Reading a nanobody interface on an HMA domain, edit by edit

A threonine near the end of a helix sits in the middle of this site, with side chains from the nanobody's CDR3 loop gathered around it and a strand running alongside. The target is an HMA domain-containing protein from Actinomycetes, possibly just one domain of it.

Target sequence: MAEQTFSVDGLRCAGCVETVTNALTALQRVNSVAVDLDADGPSTVRISADVELTREQVQAALSGSGDFSVVGQG

Starting nanobody: QVQLQESGGGLVQPGGSLRLSCAASGRTDNTLSDSWFRQAPGKEREFVAVAYWSNGRTFYADSVQGRFTVSRDDAKNTVYLQMNSLKPEDTAVYYCAIVKLIETYHYERYWGQGTQVTVSS

Structure prediction before any mutation:
């Protein structure tokens, strides 16, 4: 299992970090979520999971929780 | 170190009720969510219920909505899953999990060991 990094637009505060974390941990394979918050641009979201997640899987998980867009990977 | 222990599983007839407990050891003051998952034989582990403590919201899988309720007892550091109107398709090993803040903006998930629930006549 490896840590993956995604760039996610739309996070503005600690509440957004909690929302993103809740959405990603709804996936049973996700073990941890860490965010380097950037309120003025895309934030870096680091995910540790039992399987490799695709950009599409991460975006799908986030779409039900708010206006969060995966804009990059890595 | 966080340790989770489920209890309350067993054999019950269709239409019956069970209450599962999830006891956590150590501190729980930084817990973001408590959740329940289940795994039936030959299937992937699936979401059952979650409670988010920051806003008090709860969510349930469609298959259990209206029959299962998550609650907690802060004094006992224990989360419950009340399961009513049980059906054979609810037969599974039930797991509790928590998501806990360990450092600023860094959350980790911890799993329990599981408890068997069997619904059969």
């Amino acid at each position: 299992m490896a840590e993956q990094t995604f760039s996610v637009d739309g996070l503005r505060c600690a509440g957004c970090v909690e929302t993103v974390t809740n959405a990603l941990t709804a996936l049973q394979r996700v073990n941890s979520v860490a965010v380097d918050l950037d309120a003025d641009g895309p934030s870096t979201v680091r995910i540790s999971a039992d399987v490799e997640l695709t950009r599409e899987q991460v975006q799908a998980a986030l779409s039900g929780s708010g206006d969060f867009s995966v804009v990059g990977q890595g | 170190q966080v340790q989770l222990q489920e209890s309350g599983g067993g054999l019950v007839q269709p239409g019956g009720s069970l209450r599962l407990s999830c006891a956590a050891s150590g501190r729980t003051d930084n817990t973001l969510s408590d959740s329940w998952f289940r795994q039936a034989p030959g299937k992937e582990r699936e979401f059952v219920a979650v409670a988010y403590w920051s806003n008090g919201r709860t969510f349930y899988a469609d298959s259990v909505q209206g029959r299962f309720t998550v609650s907690r007892d802060d004094a006992k550091n224990t989360v419950y899953l009340q399961m009513n109107s049980l059906k054979p398709e609810d037969t599974a090993v039930y797991y509790c999990a928590i998501v806990k803040l360990i450092e600023t903006y860094h959350y980790e998930r911890y799993w329990g060991q599981g408890t068997q629930v069997t619904v059969s006549s």

All structures and binding effects here are computed, not measured, and may be mistaken. Numbering runs sequentially along each chain, without an antibody scheme. Every edit is in the nanobody, and each mutant is made from and compared with the running best, initially the starting design.

What does Y105E do? This CDR3 tyrosine lies against the target's A14, V17, V35 and L37, and its backbone hydrogen-bonds to that of V35.

Result: Predicted affinity falls sharply, and the model finds no reliable placement for the nanobody. A charged carboxylate is probably costly to bury in this hydrophobic patch.

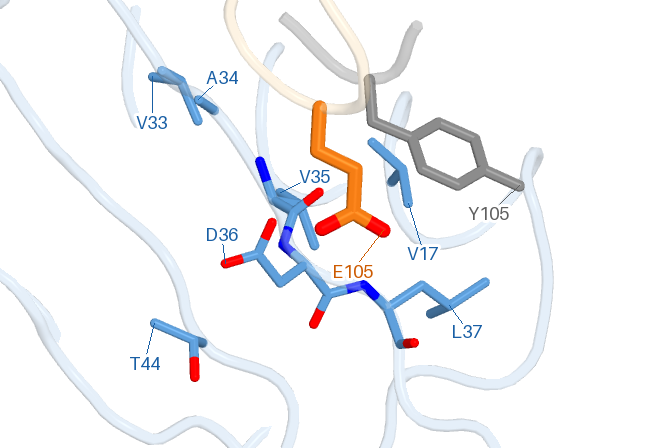
Y105E overlaid on the starting pose near target V17, V35 and L37, with the old side chain gray, the new one orange and target residues blue. Each close-up shows one of several predicted models, with close polar atoms joined by dashes; the text follows the consensus of the predictions, so the two can differ.

How about R109Q? This CDR3 arginine hydrogen-bonds to the target backbone at T25, L27, Q28 and V30, touches T25 and N31, and pairs backbone to backbone with N31.

Result: The mutant is a far poorer predicted binder, with an uncertain pose. Shorter and neutral, glutamine likely cannot reach and satisfy the carbonyls where the helix ends.

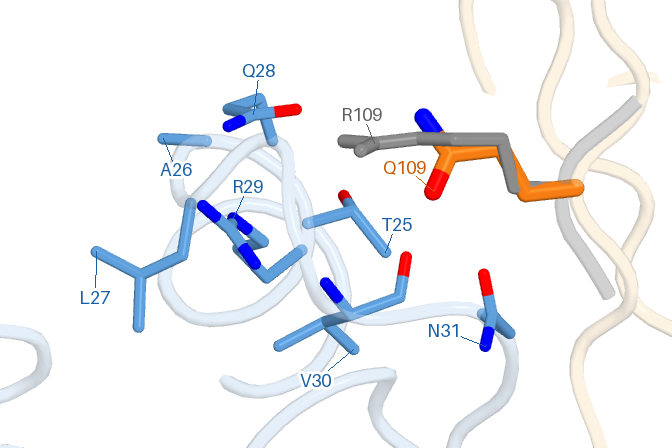
R109Q overlaid on the starting pose, beside target T25 through N31.

Can histidine stand in for tyrosine with Y107H? Y107, also in CDR3, rests on the target's T21 and shares a backbone hydrogen bond with target V33.

Result: Predicted binding is greatly reduced, and no dependable complex emerges. The smaller, more polar ring may cover T21 less well.

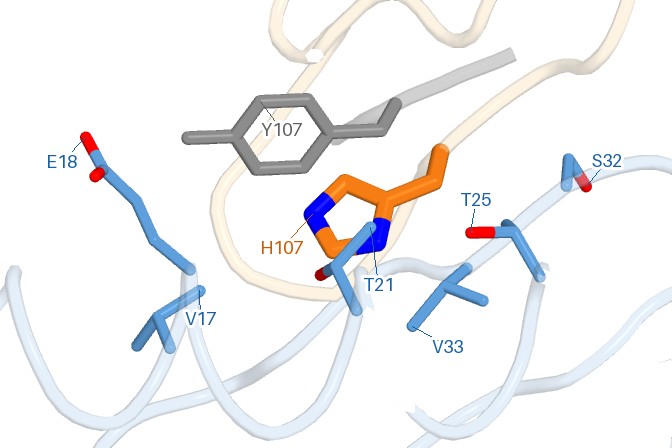
Y107H overlaid on the starting pose, near target T21 and V33.

What happens with S33Y in CDR1? The serine only grazes the target's N22.

Result: This mutant is predicted to bind much more weakly, and its placement is doubtful. The space beside the helix may be too tight for an aromatic ring.

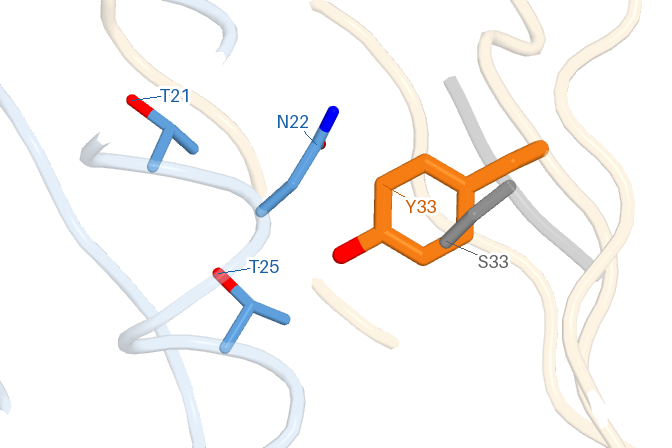
S33Y with target T21, N22 and T25.

And H106Y? This CDR3 histidine leans on A34 in the target's strand.

Result: Predicted affinity drops steeply, leaving no trustworthy pose. Tyrosine's extra length could disturb the loop, but the modest contact with A34 does not explain so large a loss.

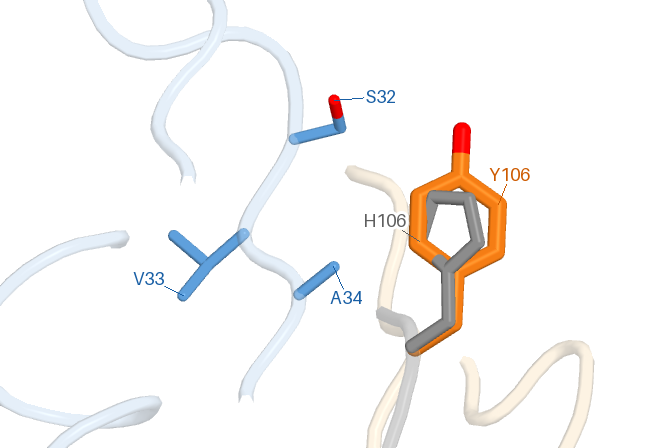
H106Y with target S32, V33 and A34.

What comes of V99T? The CDR3 valine sits against the target's T25, and threonine keeps its shape while trading a methyl for a hydroxyl.

Result: Predicted binding is much reduced, with no convincing pose. Since size hardly changes, the likely cost is a polar group in a spot that favors nonpolar contact.

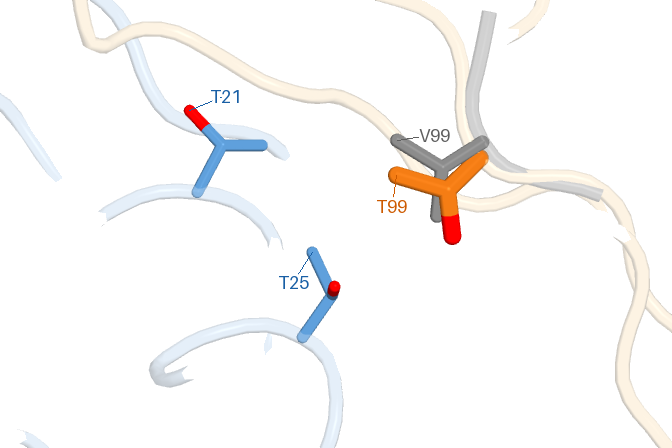
V99T overlaid on the starting pose, near target T21 and T25.

How does Y105I compare? It puts an aliphatic side chain where tyrosine meets the target's A14, V17, V35 and L37.

Result: The mutant is a much poorer predicted binder and cannot be placed with confidence. Hydrophobicity alone seems insufficient, and isoleucine's branch next to the backbone may fit the patch badly.

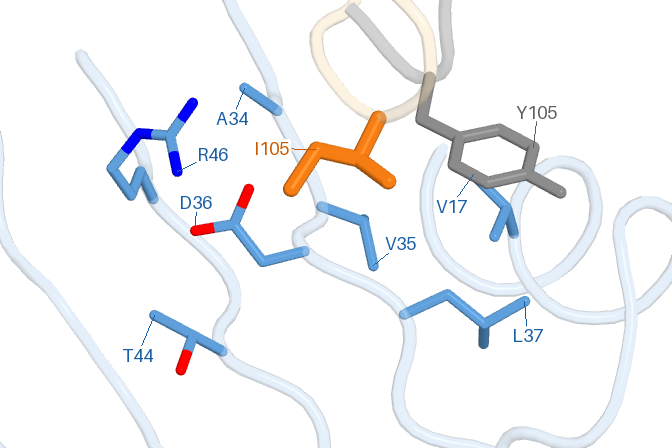
Y105I overlaid on the starting pose, near target V17, V35 and L37.

What about S33N? The serine that brushes the target's N22 becomes a slightly longer amide.

Result: Predicted affinity rises, and this mutant becomes the running best. The nanobody's N33 hydrogen-bonds to target N22 and T25. Asparagine appears long enough to reach these polar partners without tyrosine's bulk.

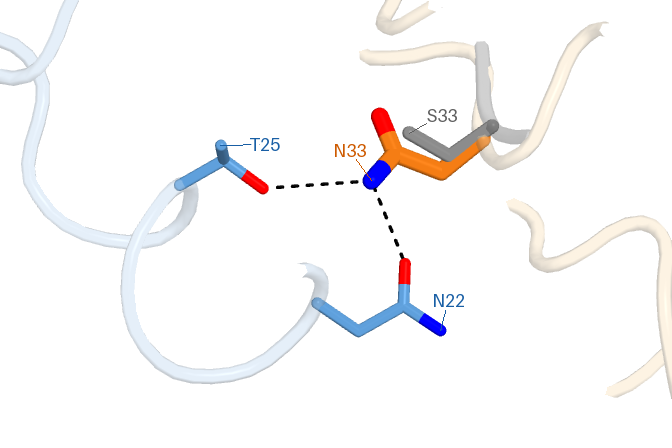
S33N with target N22 and T25.

With N33 in place, what does Y52I do? This CDR2 tyrosine lies against the target's N22.

Result: Predicted binding is essentially unchanged, and the edit is not kept. Isoleucine still touches N22, suggesting that this contact does not need a ring.

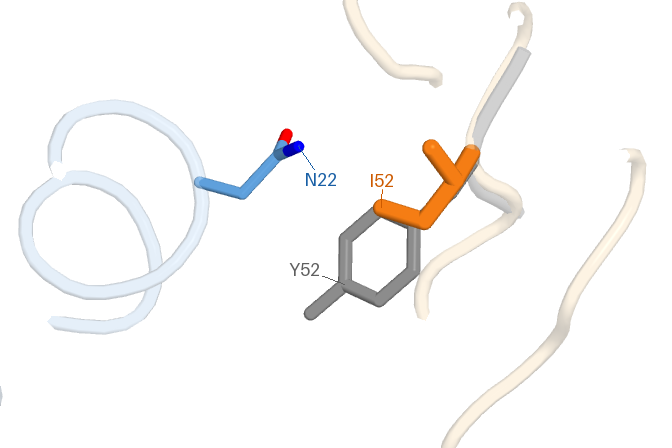
Y52I with target N22.

How does L32N fare? The CDR1 leucine nestles among E18, T21 and N22 on the target's helix.

Result: Predicted affinity falls a long way, and the pose becomes unreliable. Although those target residues are polar, leucine probably packs against their carbon portions, which an amide would do poorly.

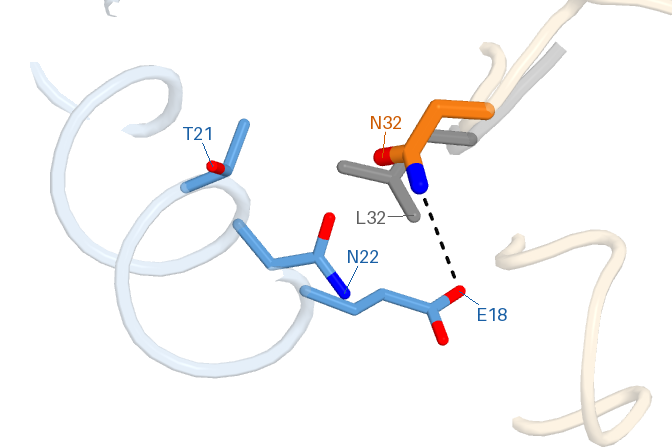
L32N with target E18, T21 and N22.

What does Y107H do in the design carrying N33? The tyrosine again starts out on the target's T21, its backbone bonded to target V33.

Result: Here too the mutant is predicted to bind far more weakly, without a credible pose. Seeing the loss in both backgrounds supports a need for tyrosine's larger ring or its hydroxyl.

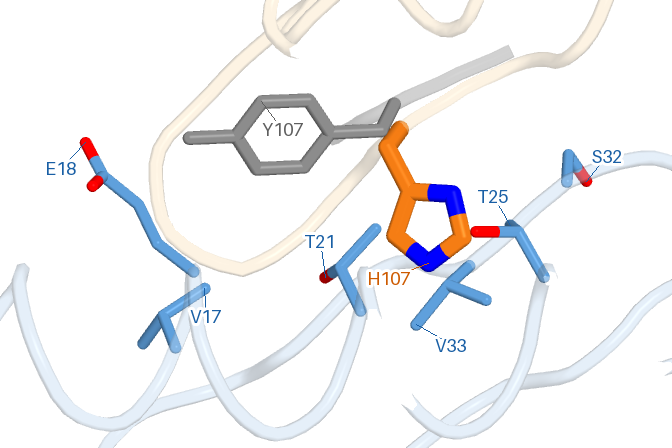
Y107H overlaid on the earlier design's pose, near target T21 and V33.

Where does Y105L land? Leucine replaces the tyrosine that covers the target's A14, V17, V35 and L37.

Result: Predicted binding is about the same, so the running best keeps tyrosine. Leucine holds on to A14, V17 and the backbone bond with V35, but loses the packing against V35 and L37. It branches farther from the backbone than isoleucine, which may suit the patch. However, isoleucine was tried before N33 arrived, so the comparison is imperfect.

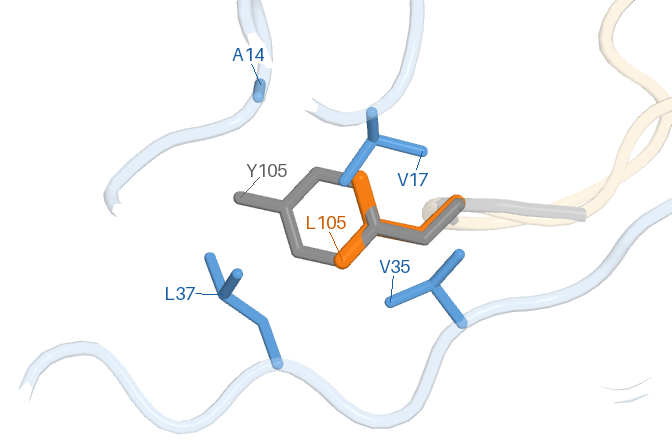
Y105L with target A14, V17, V35 and L37.

What follows from Y52Q? The tyrosine against the target's N22 gives way to a flexible, polar side chain.

Result: The mutant is a better predicted binder and takes over as the running best, carrying S33N+Y52Q. Glutamine touches N22 just as tyrosine and isoleucine do, so the contacts do not explain the gain. An amide may simply be more at home beside this polar surface.

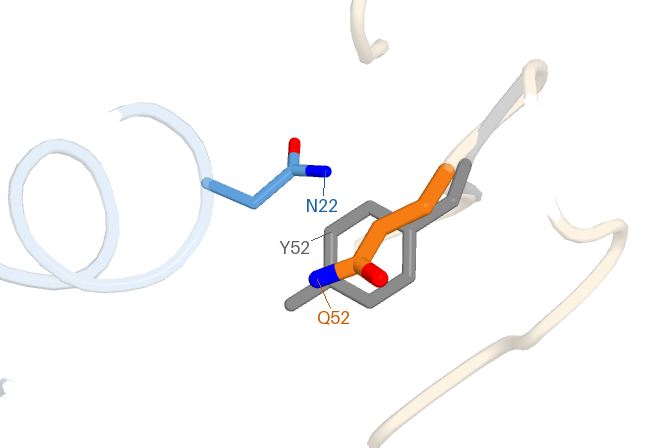
Y52Q with target N22.

How does the helix respond to L32F? An aromatic ring replaces the leucine that contacts the target's E18, T21 and N22.

Result: Predicted binding is strongly reduced. Phenylalanine keeps E18 but loses T21 and N22. Taken with L32N, this suggests that the position needs leucine's shape as well as its nonpolar character.

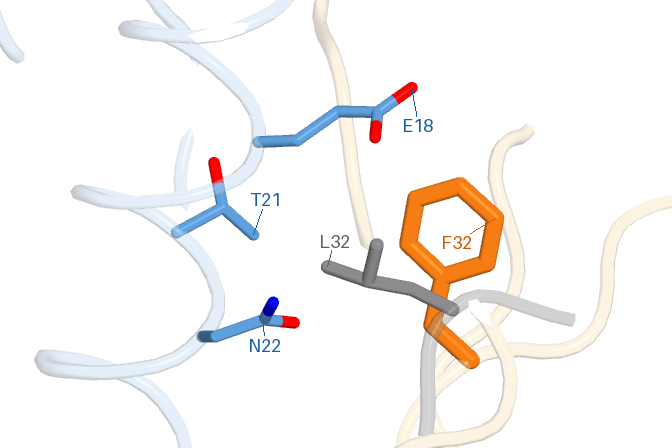
L32F with target E18, T21 and N22.

What does reversing a charge with R109E do? The arginine bonds to the target backbone at T25, L27, Q28 and V30, and pairs with N31.

Result: Predicted affinity plunges, and no firm pose is found. Glutamate's side chain cannot donate hydrogen bonds, and the carbonyl oxygens would likely repel it.

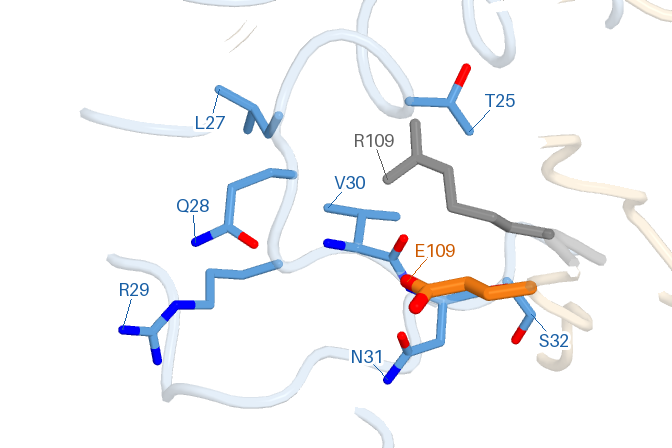
R109E overlaid on the earlier design's pose, beside target T25 and L27 through S32.

And R109P? Proline takes the place of the arginine whose side chain grips the target's helix end and whose backbone pairs with target N31.

Result: This is a far poorer predicted binder, again with an uncertain placement. Like glutamine and glutamate, proline lacks the guanidinium group, the likely common cause. It also has no backbone NH to offer the strand.

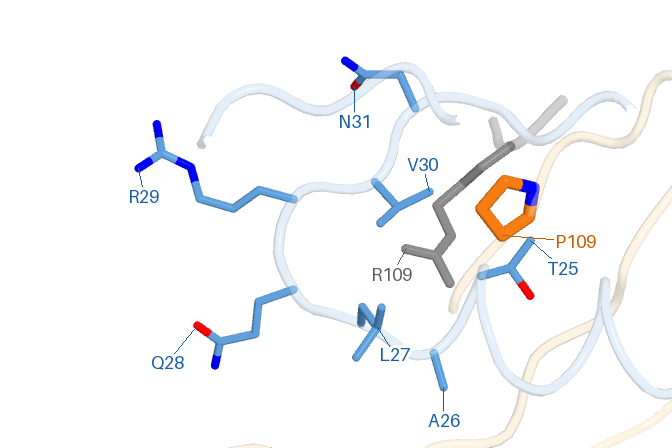
R109P with target T25 through N31.

The best design overall is S33N+Y52Q, which is predicted to bind far more tightly than the start and has a confidently modelled interface.

Final nanobody: QVQLQESGGGLVQPGGSLRLSCAASGRTDNTLNDSWFRQAPGKEREFVAVAQWSNGRTFYADSVQGRFTVSRDDAKNTVYLQMNSLKPEDTAVYYCAIVKLIETYHYERYWGQGTQVTVSS

In this model the nanobody's unedited S54 also hydrogen-bonds to target E18, while the starting salt bridge between nanobody E44 and target R29 is absent. Neither difference is tested on its own.

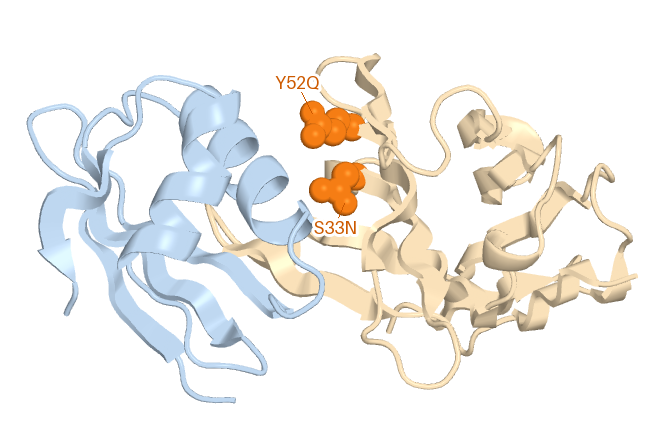
The whole final complex, with the target pale blue, the nanobody pale orange and the side chains that differ from the start as orange spheres.

So what does this target want? The predictions favor a CDR3 whose backbone pairs with the target's strand at N31, V33 and V35. Along that loop they favor arginine at 109 for the carbonyls at the helix end, tyrosine at 107 over target T21, histidine at 106 and nonpolar valine at 99 against target T25. Position 105 suits tyrosine or leucine on the hydrophobic patch around target V17.

Facing the helix, the predictions favor leucine at nanobody position 32 and amides beside target N22: asparagine at 33, which also reaches T25, and glutamine at 52. They argue against replacing R109, putting glutamate or isoleucine at 105, adding polarity at 32 or 99, shrinking the ring at 107, and introducing large aromatics at 32, 33 or 106.